# Side-chain changes in a minibinder against a mycobacterial ANTAR domain protein

Target, an ANTAR domain-containing protein from Mycobacteriaceae: MGALKNCSADRDETIAISPNEIANDKAVDAAIADFTRHRSQIEQAKGVLMAVYGISAEHAFDIMVWRSQETNTKLRKLVGQIIEDFTSQLNIPAGVRARADHLLLTAHERVSS

Starting binder, 87 residues: SSFSNLSPETREELERRMRKIAEALEALLRAGGSPDAEQLLDEFWIALFQLFQFIDSNDIPISDAIRDELKDMIVRAAEAEKKFDSQ

Folding the sequences together gives this model.
Amino acid sequence: MGALKNCSADRDETIAISPNEIANDKAVDAAIADFTRHRSQIEQAKGVLMAVYGISAEHAFDIMVWRSQETNTKLRKLVGQIIEDFTSQLNIPAGVRARADHLLLTAHERVSS
Amino acid sequence: SSFSNLSPETREELERRMRKIAEALEALLRAGGSPDAEQLLDEFWIALFQLFQFIDSNDIPISDAIRDELKDMIVRAAEAEKKFDSQ
């Protein structure tokens, strides 16, 4: 891991930091948090599509980008709607649910050591 | 891990994607409050998410330099987005 370095330890961290620097740090933190939240939603939606359609993560992502561009809907908003629709409105037949339960409850038995 | 085993093709593609994202950000910033700005912003975010998909698919390790560059672009795009929303 060549990315691990201790560059922040060399900085002057006096309490005299200007109000503008404090406000900018909060804005930076908020922007990164917001991006991280949207990336997490994309990964959740990919997982849903992978399970429902039996497709790869790459294909699931490509489908979402395609629908976003085809419908002129922002990707970040479309992903949130997909998650909501598939988790709240998709009616999974009892037989499929029972199989999913078995797969989930026995997954530990298939983990390689 | 296999950090040192990135093929030259994968490194070149990573660099190409980074350049395209940087160019998209600059185009967005030049557009300012024009009618095109919202579309350029969405194209930037899509390209950035596509980059992360490529990174994940190829198990590419992210150096501090790349991480800092990505953070800078995210922050600059978020600031531009706030300006559009305040108009």

The site is mostly helical. The target offers nonpolar side chains (V28, I32, F35, I42, F61, V65, L75) interspersed with charged ones (R39, K46, E58, D62, K74, R76). The binder meets them mainly with its second helix, with further contacts from the third.

All structures and outcomes here are computed predictions, not measurements, and real binding may differ. Each step modifies the reference, meaning the best design so far, and substitutions always refer to the binder.

## 1. Q53N

The Q53N variant is predicted to bind neither better nor worse than the reference. Binder Q53, on helix 2, hydrogen-bonds to target K46 and lies against target E58 and F61. Asparagine, one carbon shorter, loses E58 but keeps the other two interactions, which apparently suffice. The starting design remains the reference.

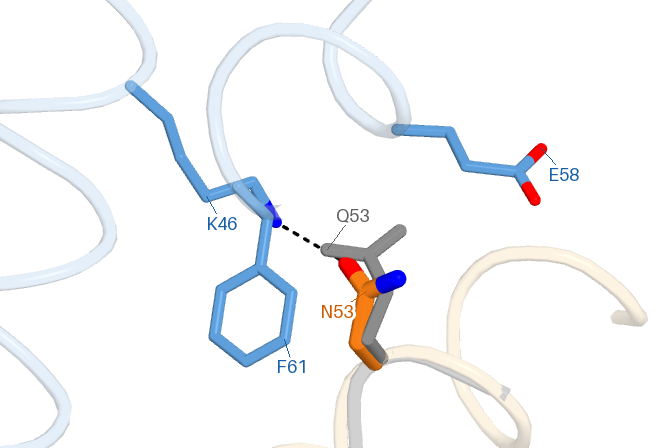
Q53N near target K46, E58 and F61, with the old binder overlaid on the new pose; close-ups show old side chains in gray, new ones in orange and target residues in blue. In every panel, a dashed line is a polar contact in that particular model; the description keeps to bonds found in a majority of the models.

## 2. R30A, W45F, F52Y, D64P

The predicted consequence is preserved binding. On helix 2, F45 touches target F35 and R76 as tryptophan does, and Y52 keeps the phenylalanine's contacts with target F35 and R39. Binder positions 30 and 64 have no consistent target partner. Binder D42 gains a hydrogen bond to the backbone of target L75, without evident benefit. Nothing is carried forward.

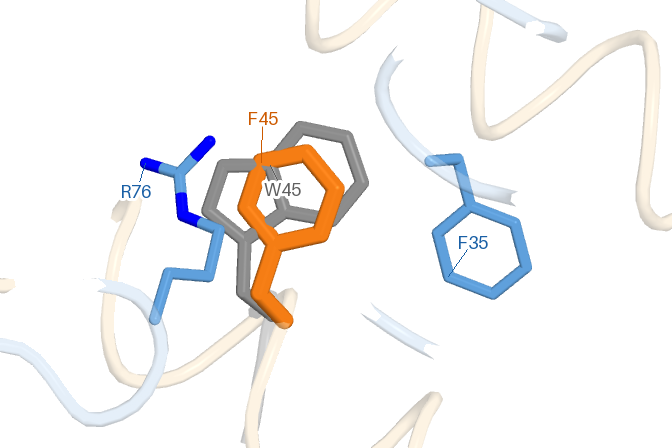
W45F beside target F35 and R76.

## 3. E38L, I46L, F49P, S63K

Placed in the reference, these substitutions shift predicted binding unfavorably. Binder L38 loses the glutamate's salt bridge to target K74, L46 adds target Q69 to V65 and L75, and loop position 63 stays unengaged. P49 gives up target R39 and R76 while picking up L75. The pose moves, and binder W45 and E81 also lose target R76. Proline, which lacks a backbone NH, is a plausible culprit within a helix, but the effects cannot be separated. The set is dropped.

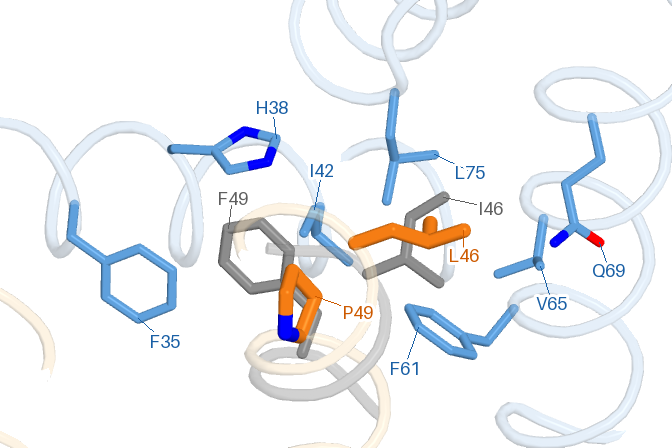
F49P and I46L among target F35, I42, F61, V65, Q69 and L75.

## 4. F49I, Q50F, F52Y, D64W

Carrying these four, the binder is expected to bind worse than the reference. Binder I49 retains target F35, R39, I42 and F61 but misses R76. F50 adds target V65 to F61, Y52 keeps its partners, and W64 finds none. Again the binder repositions, and its W45 and E81 let go of target R76. That repetition casts suspicion on position 49, without isolating it. The reference stands.

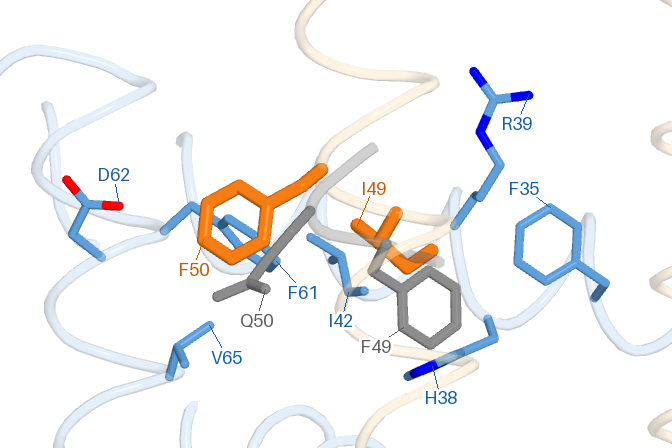
F49I and Q50F with target F35, R39, I42, F61 and V65.

## 5. F49Q

F49Q underperforms the reference by a wide margin in the prediction. Glutamine still reaches target F35, R39, I42 and F61, but both it and binder W45 lose target R76. A polar amide is probably a poor replacement for a flat, nonpolar ring among these largely hydrophobic neighbors, even when it touches most of them. F49 stays.

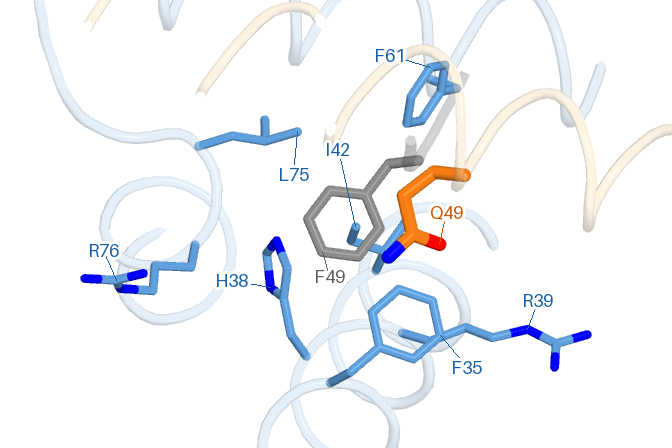
F49Q surrounded by target F35, R39, I42, F61 and R76.

## 6. F3Y, W45Y, F52Y

This variant looks, computationally, about as good a binder as the reference. Binder Y45 preserves the contacts with target F35 and R76, Y52 preserves those with F35 and R39, and loop position 3 makes no lasting contact. The hydrogen bond from binder D42 to the target L75 backbone reappears. Together with step 2, this suggests that position 45 accepts several aromatic rings. None of the three is kept.

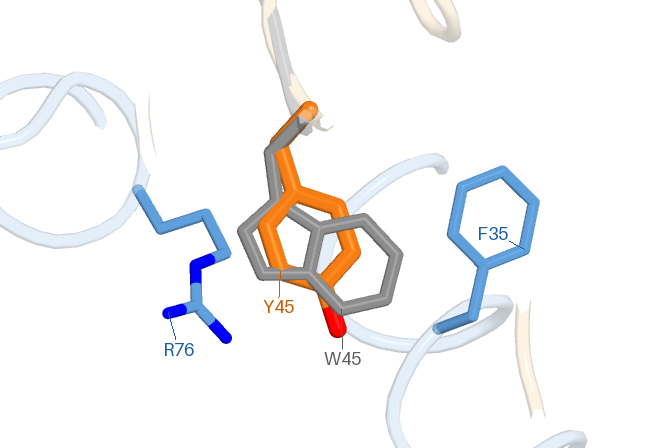
W45Y with target F35 and R76, the old binder overlaid on the new pose.

## 7. K71R

The modelled result of K71R is unchanged binding. Both side chains rest on target I32 from helix 3. Each has a nonpolar stalk and a positive tip, so they likely offer isoleucine much the same surface. The reference keeps K71.

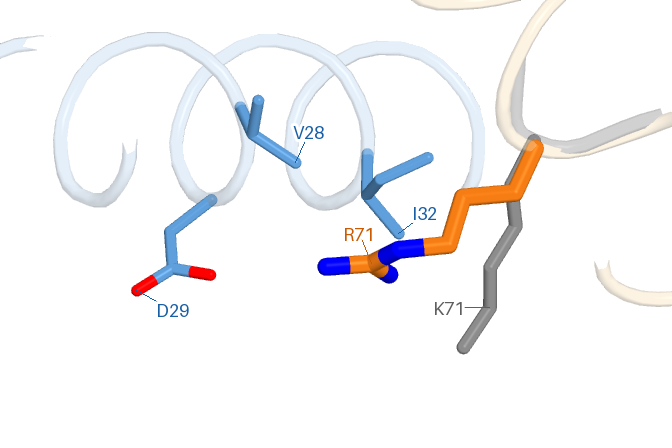
K71R near target V28, D29 and I32.

## 8. F49L

F49L moves predicted binding in the unfavorable direction. Leucine holds target F35, R39, I42 and F61 but not R76. The pose changes, binder W45 and E81 lose target R76, and binder Q53 loses target F61. Hydrophobicity alone seems insufficient: every replacement so far forfeits R76, suggesting that the ring's size and shape help seat the helix. F49 is retained.

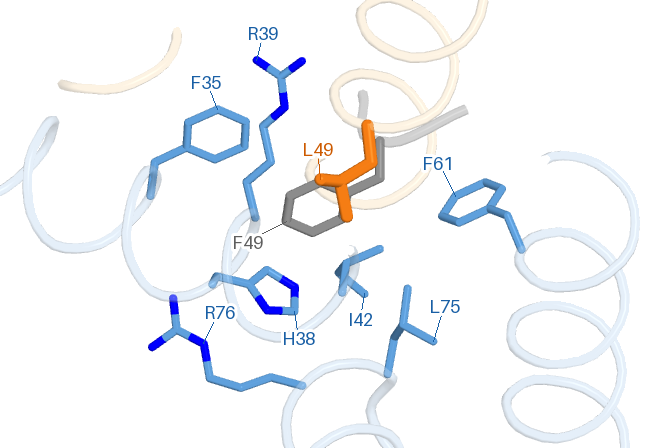
F49L amid target F35, R39, I42, F61 and R76.

## 9. Q50Y

With Q50Y, the binder is predicted to bind better than the reference. Glutamine at this helix 2 position touches only target F61. Tyrosine also covers target V65 and hydrogen-bonds to target D62, so it probably suits a spot where nonpolar surface borders a carboxylate. The bond from binder D42 to the target L75 backbone forms too, but it brought no gain in steps 2 and 6. Q50Y becomes the reference.

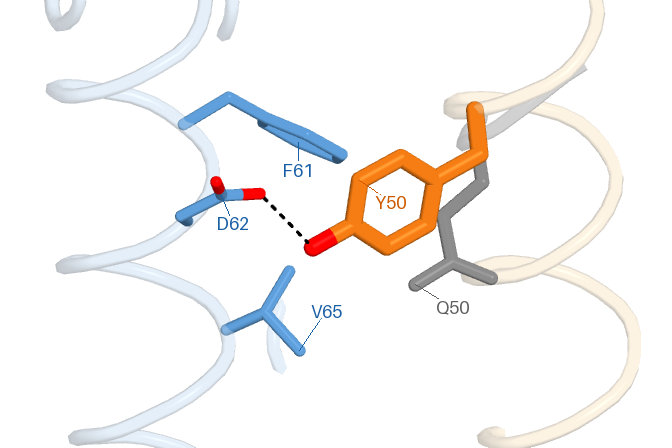
Q50Y with target F61, D62 and V65.

## 10. Q53F

Q53F falls far behind the reference in predicted binding. The ring lies against target K46, A57 and E58, but cannot hydrogen-bond to K46 and loses target F61. Binder D56 is no longer close to the like-charged target E43, yet any relief is evidently outweighed. The amide that both glutamine and asparagine supply seems to matter, and Q53 stays.

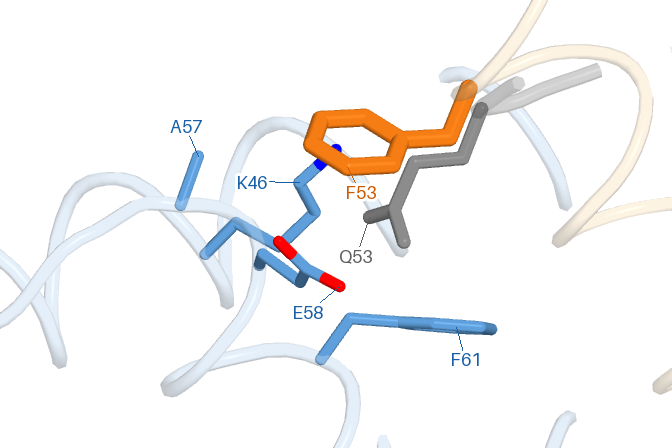
Q53F beside target K46, A57, E58 and F61.

## 11. G33V, F52Y, A78S

This variant is modelled as a better binder than the reference. Binder V33 sits in a loop with no regular target contact, Y52 still meets target F35 and R39, and S78 on helix 3 only grazes target A31, as alanine does. The D42 hydrogen bond to target L75 disappears. The contacts do not explain the gain, and no single substitution can claim it. All three enter the reference.

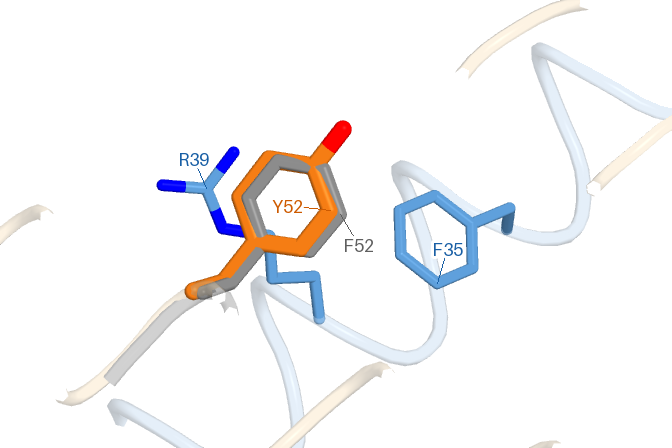
F52Y against target F35 and R39.

## 12. I46L, L48R, D56E

The expected consequence is greatly weakened binding. In the reference, binder I46 contacts target V65 and L75, L48 contacts target F35, and D56 forms a salt bridge with target R39. The variant has no reliably predicted placement, so its contacts cannot be read. Putting a charge at position 48 is the most drastic chemical change, though this step cannot assign blame. The set is discarded.

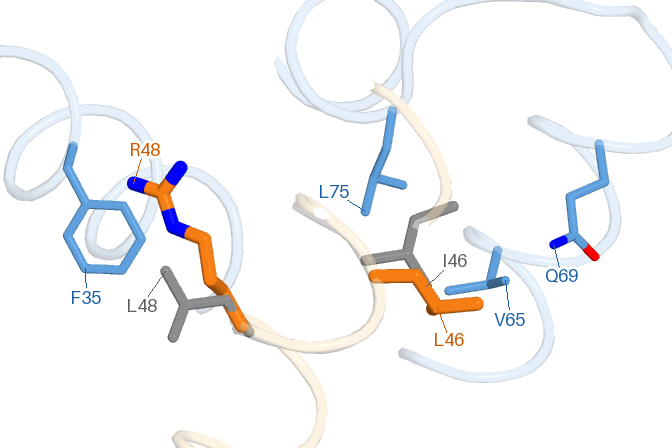
I46L and L48R with target F35, V65, Q69 and L75, the variant overlaid on the earlier design's pose.

## 13. Q53Y

Introducing Q53Y shifts predicted binding sharply for the worse. Tyrosine touches only target E58, losing both F61 and the hydrogen bond to K46 despite its hydroxyl. Binder E38 regains a salt bridge to target K74 and binder D56 leaves target E43, but these do not compensate. Both rings tried here seem too bulky or rigid to stand in for an amide. Q53 remains.

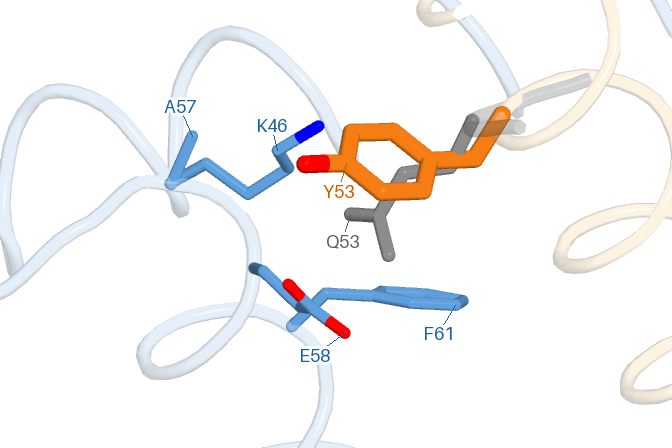
Q53Y near target K46, A57, E58 and F61.

## 14. K82N

Carrying K82N, the binder should, by computation, bind like the reference. Neither residue at this helix 3 position engages the target consistently, which may be why losing the charge makes little difference. It is not adopted.

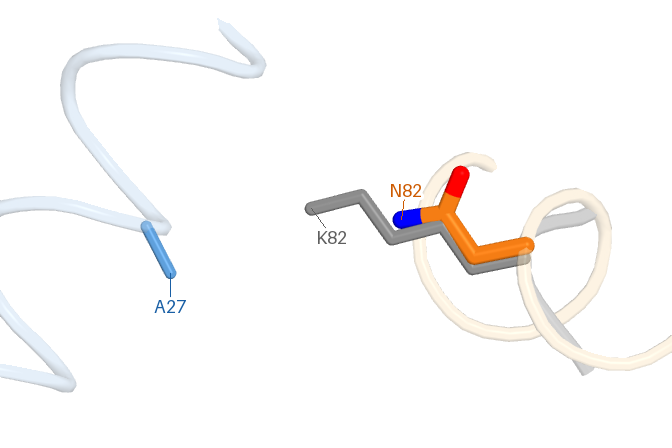
K82N with target A27.

## 15. L48R

L48R on its own is predicted to underperform the reference badly. Leucine's contact with target F35 gives way to a complex with no dependable pose. A long, charged side chain probably cannot be accommodated beside that ring, or disturbs the binder's own packing. This substitution could by itself account for step 12, leaving I46L and D56E unresolved. The reference is unchanged.

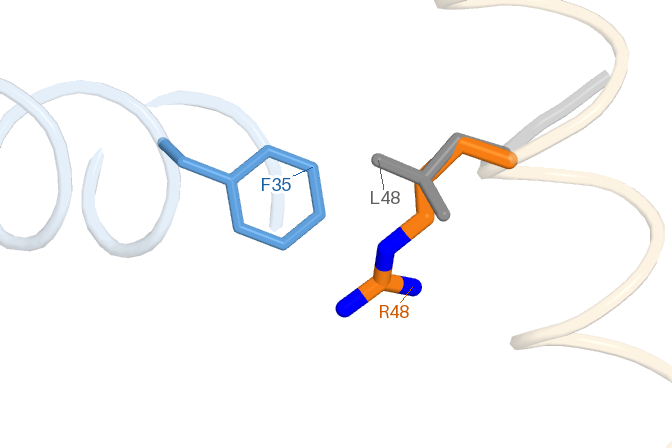
L48R by target F35, the variant overlaid on the earlier design's pose.

## 16. Q39K, D72S, K82A

In the prediction, this variant looks level with the reference. Binder position 39 on helix 2 and positions 72 and 82 on helix 3 lack persistent target contacts before and after, consistent with their tolerating changes in charge. None is carried forward.

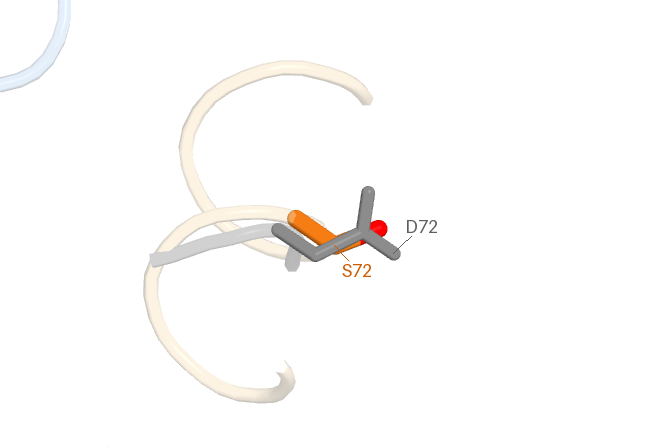
D72S, with no target residue close enough to draw.

## 17. L48A, A65P, K71E, D72S

The computed consequence is strengthened binding. Binder A48 still touches target F35 despite its small size, and E71 still lies on target I32 despite its reversed charge. Binder positions 65 and 72, on helix 3, stay unengaged. With the same partners as before, the contacts leave the gain unexplained, and it belongs to the set as a whole. Arginine's problem at 48 is therefore more plausibly charge or bulk than the loss of leucine. All four are kept.

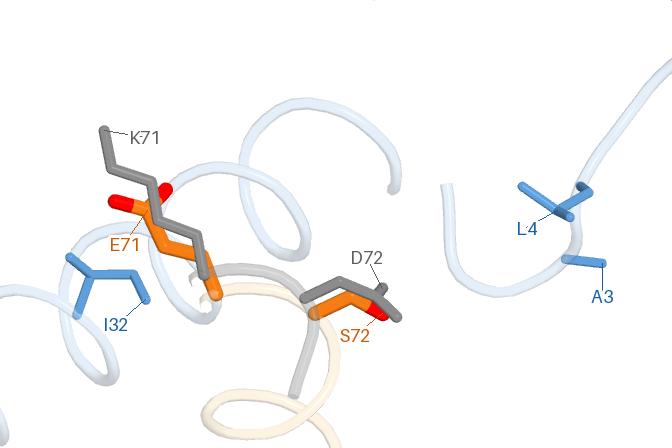
K71E and D72S with target A3, L4 and I32.

## What this target wants

The best design comes from step 17 and carries G33V, L48A, Q50Y, F52Y, A65P, K71E, D72S and A78S. Its interface is confidently predicted, and it is expected to bind far better than the starting design.

Final binder: SSFSNLSPETREELERRMRKIAEALEALLRAGVSPDAEQLLDEFWIAAFYLYQFIDSNDIPISDPIRDELESMIVRASEAEKKFDSQ

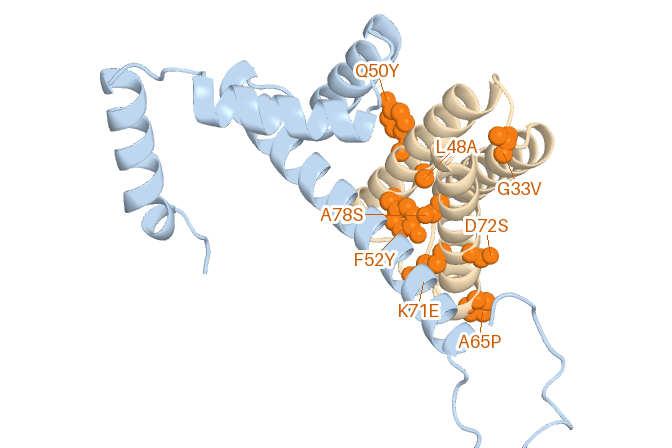
The final complex, with the target in pale blue, the binder in pale orange and side chains that differ from the start as orange spheres.

The predictions favor an aromatic core on binder helix 2. F49 is central, contacting target F35, H38, R39, I42, F61 and R76. Tyrosine at 50, the only substitution to improve the prediction alone, spans target F61, V65 and D62. Position 45 appears to accept tryptophan, phenylalanine or tyrosine against target F35 and R76, and position 52 either phenylalanine or tyrosine against F35 and R39.

Around that core, they favor an amide at binder position 53 to hydrogen-bond with target K46, and alanine or leucine at 48 beside target F35. Position 71 tolerates either charge next to target I32. The final model also retains binder I46, I74 and V75 on nonpolar target surface, salt bridges from binder D56 and E81 to target R39 and R76, and a hydrogen bond from binder S57 to target E58, though none is tested alone.

The predictions argue against replacing F49 with an aliphatic or polar residue, putting an aromatic ring at 53, or placing arginine at 48.